# Changing a minibinder's interface with a KaiB domain-containing protein

The target is a KaiB domain-containing protein from Agreia.

Target sequence: MTETSTPRSAELTLLVAGESSATRSARATLDTLIGDGLAEASHVRVIDILQQPDYALRYRVYFTPSLIVETSTATTTIVGDLHELDEVRSLLAAA

Starting minibinder sequence: SNPRTVERTQTRDGIEYTVRVTYDPDDLDNITVVLSRAAARAVLEMDLQIFVNLGAAGAVIVERDPDDPGRPSAYLHPTYRPARVEVEDQ

All structures and outcomes here are computed predictions, and none has been tested in the lab.

## Variant 1

Arg8Leu + Asp47Trp is predicted to be severely damaging. In the parent sequence, Arg8 on the binder's first strand rests against target Tyr62, while loop residue Asp47 only grazes target Ser20, Ser21 and Ala22. A bulky indole may fit poorly beside these small residues, but the variant has no reliable bound pose to show which change is responsible. The starting sequence stays the parent.

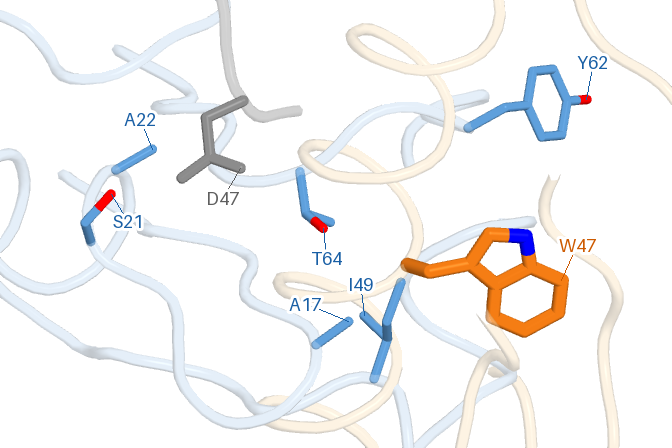
Asp47Trp overlaid on the parent pose, with the old side chain gray, the new one orange, and target residues including Ser21 and Ala22 blue. Here and below, any dashes link polar atoms that lie close in one sampled model; the discussion ignores those that don't recur across predictions.

## Variant 2

With Asp47Asn + Leu48Ala, the modelled interface deteriorates sharply. Binder Leu48 reaches from the loop to target Phe63, Val79 and Gly80, a nonpolar patch that alanine is probably too short to cover. Asparagine also removes the charge next door. The binder can no longer be placed with confidence, and both changes are dropped.

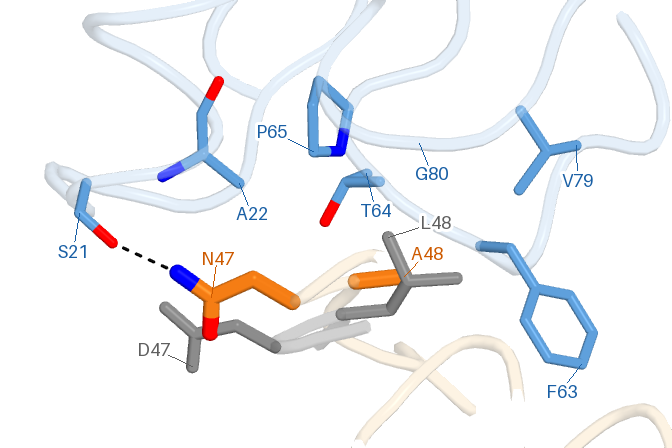
Leu48Ala and Asp47Asn, with target Ser21, Ala22, Phe63, Val79 and Gly80.

## Variant 3

Asp47Ser + Ile61Phe is expected to reduce affinity greatly. Ile61, on the binder's fifth strand, lies against target Leu50, where a rigid ring might crowd the fit. Serine shortens and neutralizes binder position 47. No dependable complex emerges to test either explanation, and the parent sequence stands.

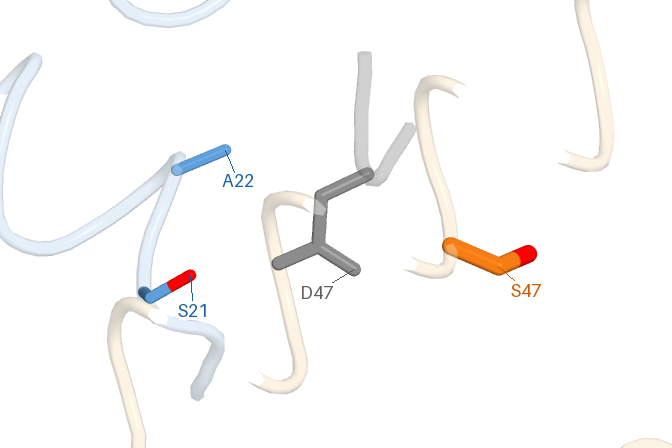
Asp47Ser overlaid on the parent pose beside target Ser21 and Ala22.

## Variant 4

Arg8Ala + Phe51Leu is predicted to be tolerated, with no clear gain or loss. Phe51, on the binder's fourth strand, covers target Ile49, Leu50, Pro53 and Ala56, and forms a main-chain hydrogen bond with target Tyr62. Leucine keeps that bond and touches target Ile49 and Tyr62, while binder Ala8 meets target Val61.

Binder Gln10 loses its bond to target Tyr62, and binder Leu48 leaves target Phe63. Possibly in compensation, binder Val6 reaches target Arg60, and binder Asn53 bonds to the backbone of target Ala56 and Arg60. The variant is not carried forward.

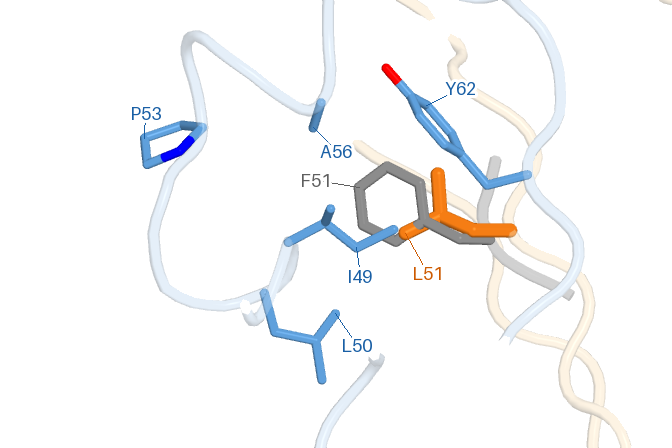
Phe51Leu among target Ile49, Leu50, Pro53, Ala56 and Tyr62.

## Variant 5

For Gln49Tyr + Phe51Val, predicted affinity decreases steeply. Gln49 in the binder's loop hydrogen-bonds to the backbone of target Ala17 and pairs its own backbone with target Thr64. Tyrosine may be too large there, and valine too short to replace Phe51, though without a credible pose this remains inference. Neither change is kept.

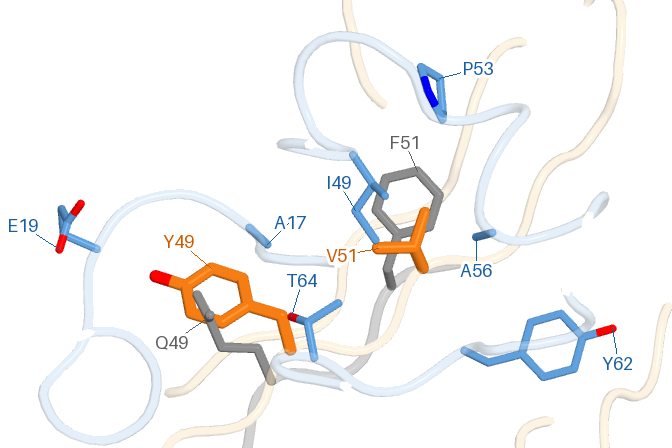
Gln49Tyr and Phe51Val, with target Ala17, Ile49, Ala56, Tyr62 and Thr64.

## Variant 6

Asp47Glu + Phe51Ile makes the modelled interface deteriorate. The longer glutamate still only brushes target Ser21 and Ala22. Binder Ile51 keeps the backbone bond to target Tyr62 and the contact with target Ile49, but trades target Leu50, Pro53 and Ala56 for Ala17 and Thr64. Binder Gln10 also loses its hydrogen bond. Branching close to the backbone may suit this site less than leucine's shape does. The parent sequence is unchanged.

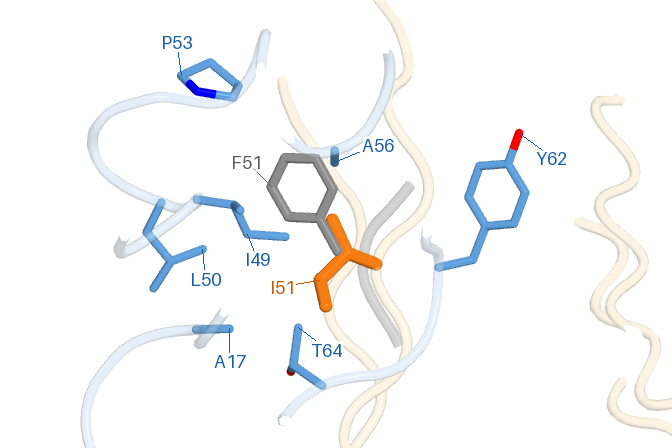
Phe51Ile, with target Ala17, Ile49, Leu50, Pro53, Ala56 and Thr64.

## Variant 7

Gln10Leu + Asn53Pro is expected to enhance affinity. On the binder's first strand, Leu10 gives up glutamine's bond to the backbone of target Tyr62 but stays against target Phe63. On the fourth strand, Asn53 hardly reaches target Pro53, whereas the new proline sits against target Leu57. Both changes put nonpolar side chains on nonpolar partners, so either could help.

Binder Asp47 and His77 also gain hydrogen bonds to the backbone of target Ser21 and Leu50, respectively, although binder Leu48 loses target Phe63. This variant becomes the parent sequence.

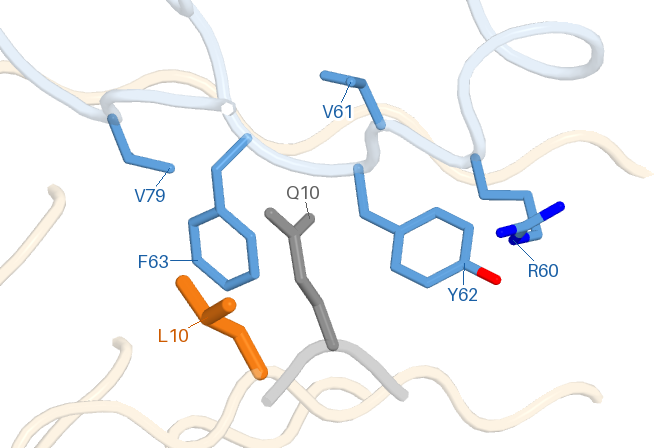
Gln10Leu near target Tyr62, Phe63 and Val79.

## Variant 8

With Phe51Met + His77Ala, predicted affinity decreases. Methionine retains target Ile49 and Ala56 but exchanges packing with target Pro53 for Tyr62. On the binder's sixth strand, alanine loses the histidine's hydrogen bond to target Leu50 and nearly all contact with it, a plausible cost. New packing by binder Leu10, Arg12 and Leu48 does not make up the difference, and the pair is discarded.

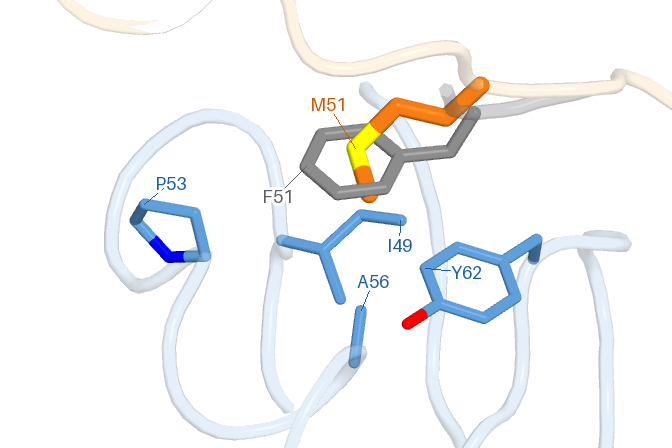
Phe51Met beside target Ile49, Pro53, Ala56 and Tyr62.

## Variant 9

Met46Gln + Gln49His is predicted to be advantageous. Position 46, on the binder's first helix, only skims target Ala22 with either side chain. Binder His49 preserves the bonds to target Ala17 and Thr64, shifts its packing from Ala17 to Ser20, and adds a bond from its backbone to Thr64.

Nearby, binder Ala39 meets target Phe63, and the backbone of binder Asp47 bonds to target Ser20. The compact polar ring may seat the loop better, although its effect is not isolated. Both changes enter the parent sequence.

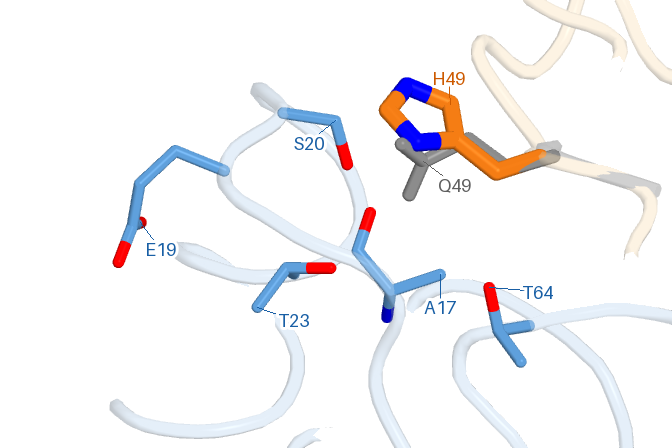
Gln49His, with target Ala17, Glu19, Ser20 and Thr64.

## Variant 10

After Phe51Trp + Arg64Lys, the modelled interface deteriorates badly. Tryptophan keeps target Ile49, Leu50 and Pro53 and the Tyr62 backbone bond, but loses Ala56, and binder Ala39 parts from target Phe63. Binder position 64, on the fifth strand, has no lasting target contact either way. An oversized ring at 51 is therefore the likelier cause. Neither change is retained.

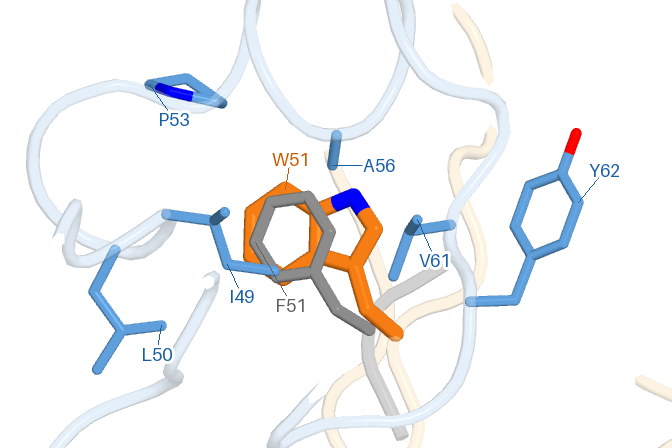
Phe51Trp among target Ile49, Leu50, Pro53, Ala56 and Tyr62.

## Variant 11

Asp47Tyr + His49Leu is expected to reduce affinity. Binder Asp47 by now bonds to target Ser20 and to both the backbone and side chain of Ser21, while tyrosine merely grazes them. Binder Leu49 keeps the main-chain bonds to target Thr64 and touches Ala17, but cannot hydrogen-bond as histidine does. This stretch of target seems to prefer polar partners, and the parent sequence stays.

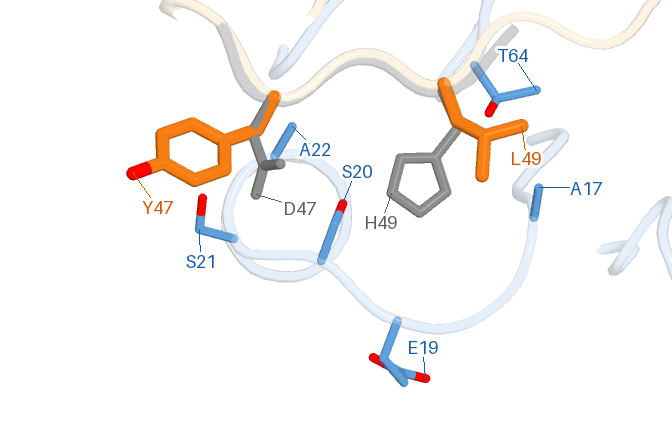
His49Leu and Asp47Tyr, with target Ala17, Ser20, Ser21 and Thr64.

## Variant 12

With Ile61Val + Tyr80Gly, the modelled interface improves. The shorter valine almost loses touch with target Leu50, and binder position 80, on the seventh strand, has no persistent target contact before or after. The contacts do not explain this gain. Both changes are carried into the parent sequence.

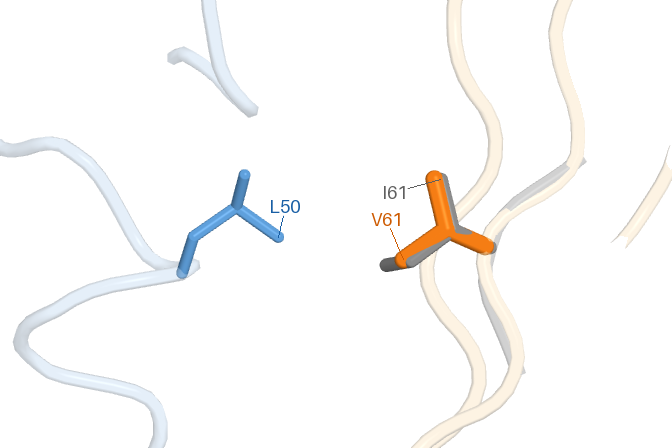
Ile61Val next to target Leu50.

## Variant 13

Asp47Asn + Leu48Val is predicted to be highly damaging. Asparagine keeps a bond to the side chain of target Ser21 but loses those to its backbone and to Ser20. Binder residue 48 moves from target Thr64 to Phe63, which binder Ala39 no longer touches. Both changes look conservative, yet losing the carboxylate or adding a branch near the backbone may unseat the loop. They are not kept.

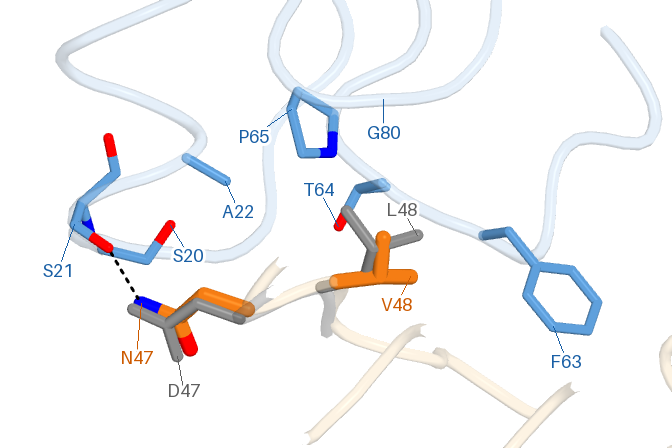
Asp47Asn and Leu48Val, with target Ser20, Ser21, Phe63 and Thr64.

## Variant 14

For His49Ala + Pro53Asp, predicted affinity decreases. Alanine retains the backbone bonds to target Thr64 but gives up target Ala17 and Ser20. Binder Pro53 contacts target Leu57 and Tyr62, whereas aspartate reaches only Leu57. Binder Asp47 also loses its bond to target Ser20, and binder Leu48 leaves target Thr64. Backbone pairing alone seems insufficient to position the loop, and the parent sequence is retained.

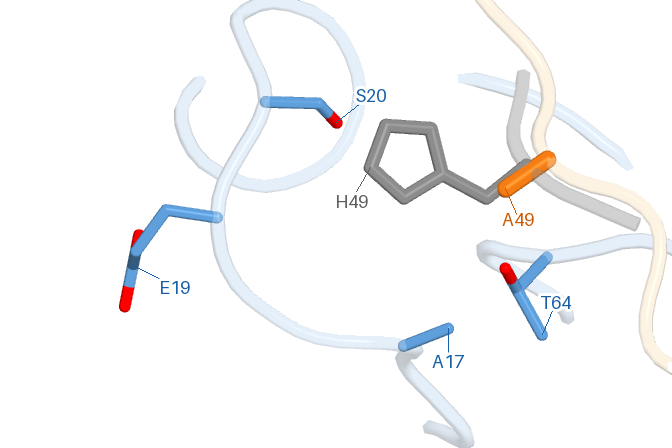
His49Ala near target Ala17, Glu19, Ser20 and Thr64.

## Variant 15

Arg8Gln + Pro53Asp is predicted to be damaging. Binder Gln8 stays against target Tyr62 and even adds a hydrogen bond to it. Binder Asp53, however, loses that tyrosine and scarcely reaches target Leu57, and binder Leu48 again leaves target Thor64. Two setbacks sharing Pro53Asp suggest that a charge suits this nonpolar spot poorly. The variant is set aside.

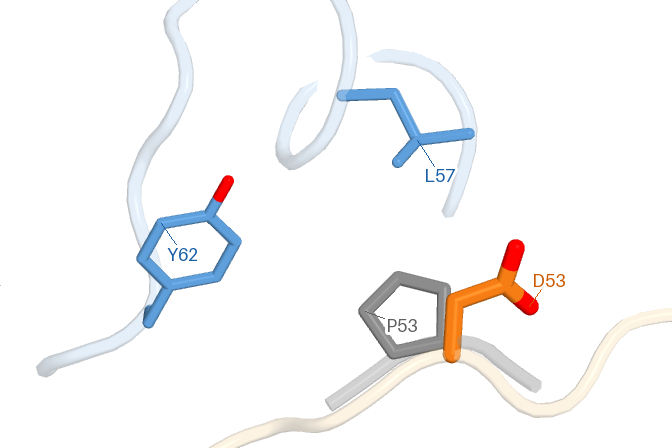
Pro53Asp beside target Leu57 and Tyr62.

## Variant 16

Arg8Tyr + Gln46Gly is expected to reduce affinity substantially. Tyrosine maintains contact with target Tyr62, and binder position 46 remains peripheral. The losses lie elsewhere: binder Ala39 leaves target Phe63, and binder Asp47 loses its bonds to target Ser20 and the Ser21 backbone. Glycine may loosen the helix leading into the loop. Both changes are dropped.

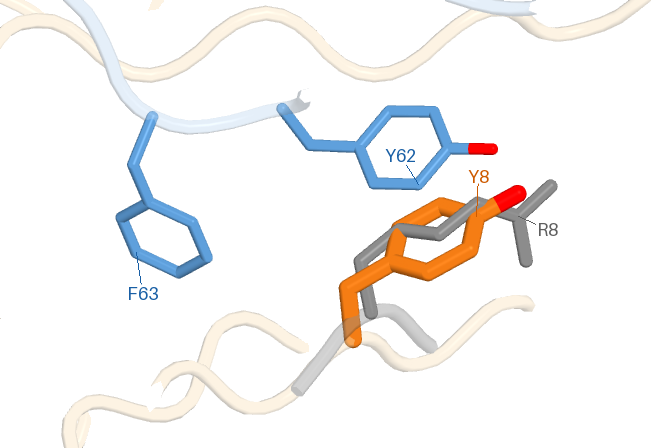
Arg8Tyr, with target Tyr62 and Phe63.

## Variant 17

With Arg8Tyr + Pro53Tyr, the modelled interface deteriorates. Binder Tyr8 again lies against target Tyr62, while binder Tyr53 keeps target Leu57 but loses Tyr62. Proline's compact shape may matter as well as its nonpolar surface, though Arg8Tyr could share the blame. The parent sequence stands.

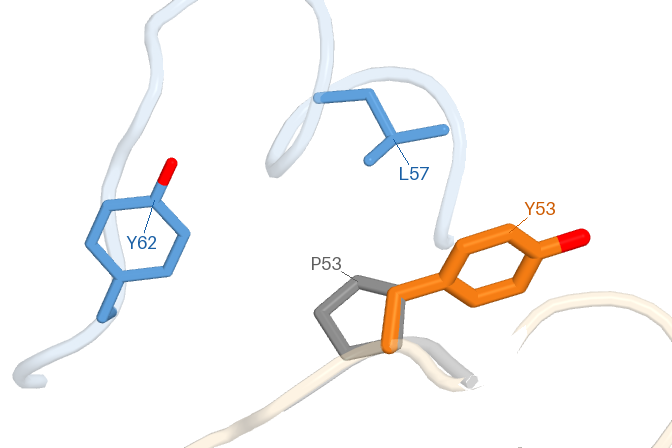
Pro53Tyr near target Leu57 and Tyr62.

## Variant 18

For Ala39Leu + His49Tyr, predicted affinity decreases drastically. Ala39 on the binder's helix already touches target Phe63, so leucine may lack room. Tyrosine may likewise overfill histidine's place beside target Ala17 and Ser20. As with the earlier tyrosine at 49, no trustworthy complex is predicted, and the variant is rejected.

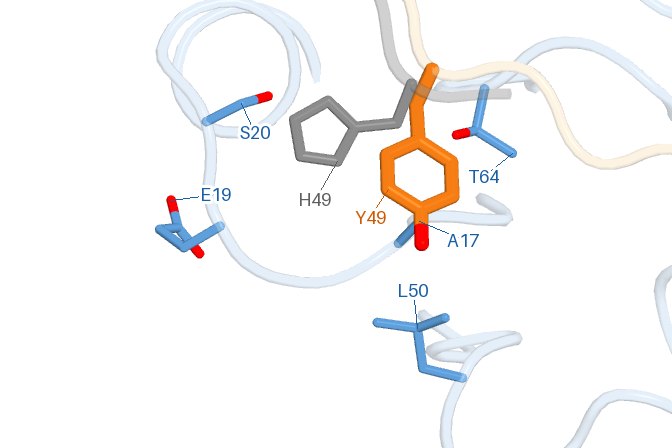
His49Tyr, with target Ala17, Glu19, Ser20, Leu50 and Thr64.

## Variant 19

Asp47Leu + His49Lys is predicted to be very damaging. Leucine cannot reproduce aspartate's side-chain bonding to target Ser21, and a long, charged lysine is probably a poor substitute for histidine against target Ala17 and Ser20. The pose is too uncertain to assign new contacts, and neither change is adopted.

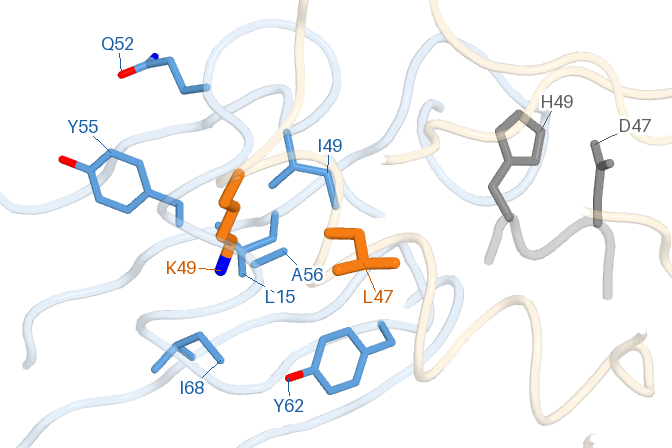
His49Lys and Asp47Leu overlaid on the parent pose, with target Ile49, Gln52, Tyr55, Ala56 and Tyr62.

## What the predictions favor

The best design is variant 12, which carries Gln10Leu + Met46Gln + Gln49His + Asn53Pro + Ile61Val + Tyr80Gly. Its interface is modelled with confidence and improves greatly on the start.

Final sequence: SNPRTVERTLTRDGIEYTVRVTYDPDDLDNITVVLSRAAARAVLEQDLHIFVPLGAAGAVVVERDPDDPGRPSAYLHPTGRPARVEVEDQ

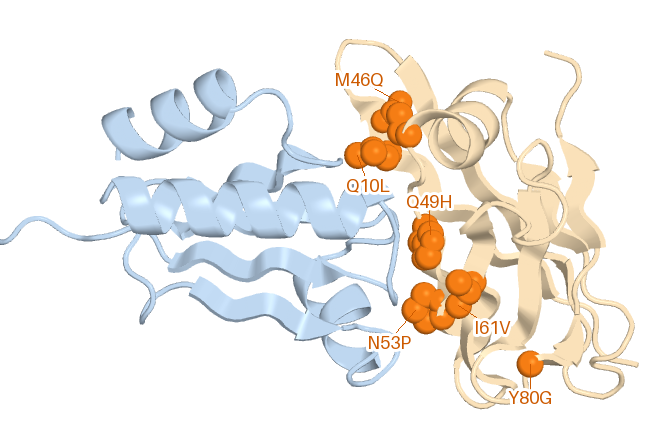
The final complex, with the target pale blue, the binder pale orange, and side chains that differ from the start as orange spheres.

Binder residues 47 to 53 form the center of the interface, with positions 49 and 51 pairing backbone to backbone with target Thr64 and Tyr62. Since every variant combines two changes, the preferences at single positions are inferences.

Facing target Ala17, Ser20 and Ser21, the predictions favor compact hydrogen-bonding side chains: aspartate at binder position 47 and histidine at 49, with leucine between them. Over target Ile49, Leu50, Pro53 and Ala56, they favor phenylalanine at binder position 51, with leucine tolerated alongside Arg8Ala. Binder Pro53 suits target Leu57, and binder His77 offers target Leu50 both packing and a hydrogen bond. Target Phe63 is surrounded by binder Leu10, Tyr17, Ala39 and Ile50, while binder Arg8 lies against target Tyr62 and binder Arg12 bonds to the backbone of target Val79.

On the binder, the predictions argue against replacing Asp47, shortening Leu48, or putting tyrosine, lysine or a nonpolar residue at 49. They also disfavor tryptophan, methionine or beta-branched residues at 51, aspartate or tyrosine at 53, and, on thinner evidence, glycine at 46, leucine at 39 and alanine at 77.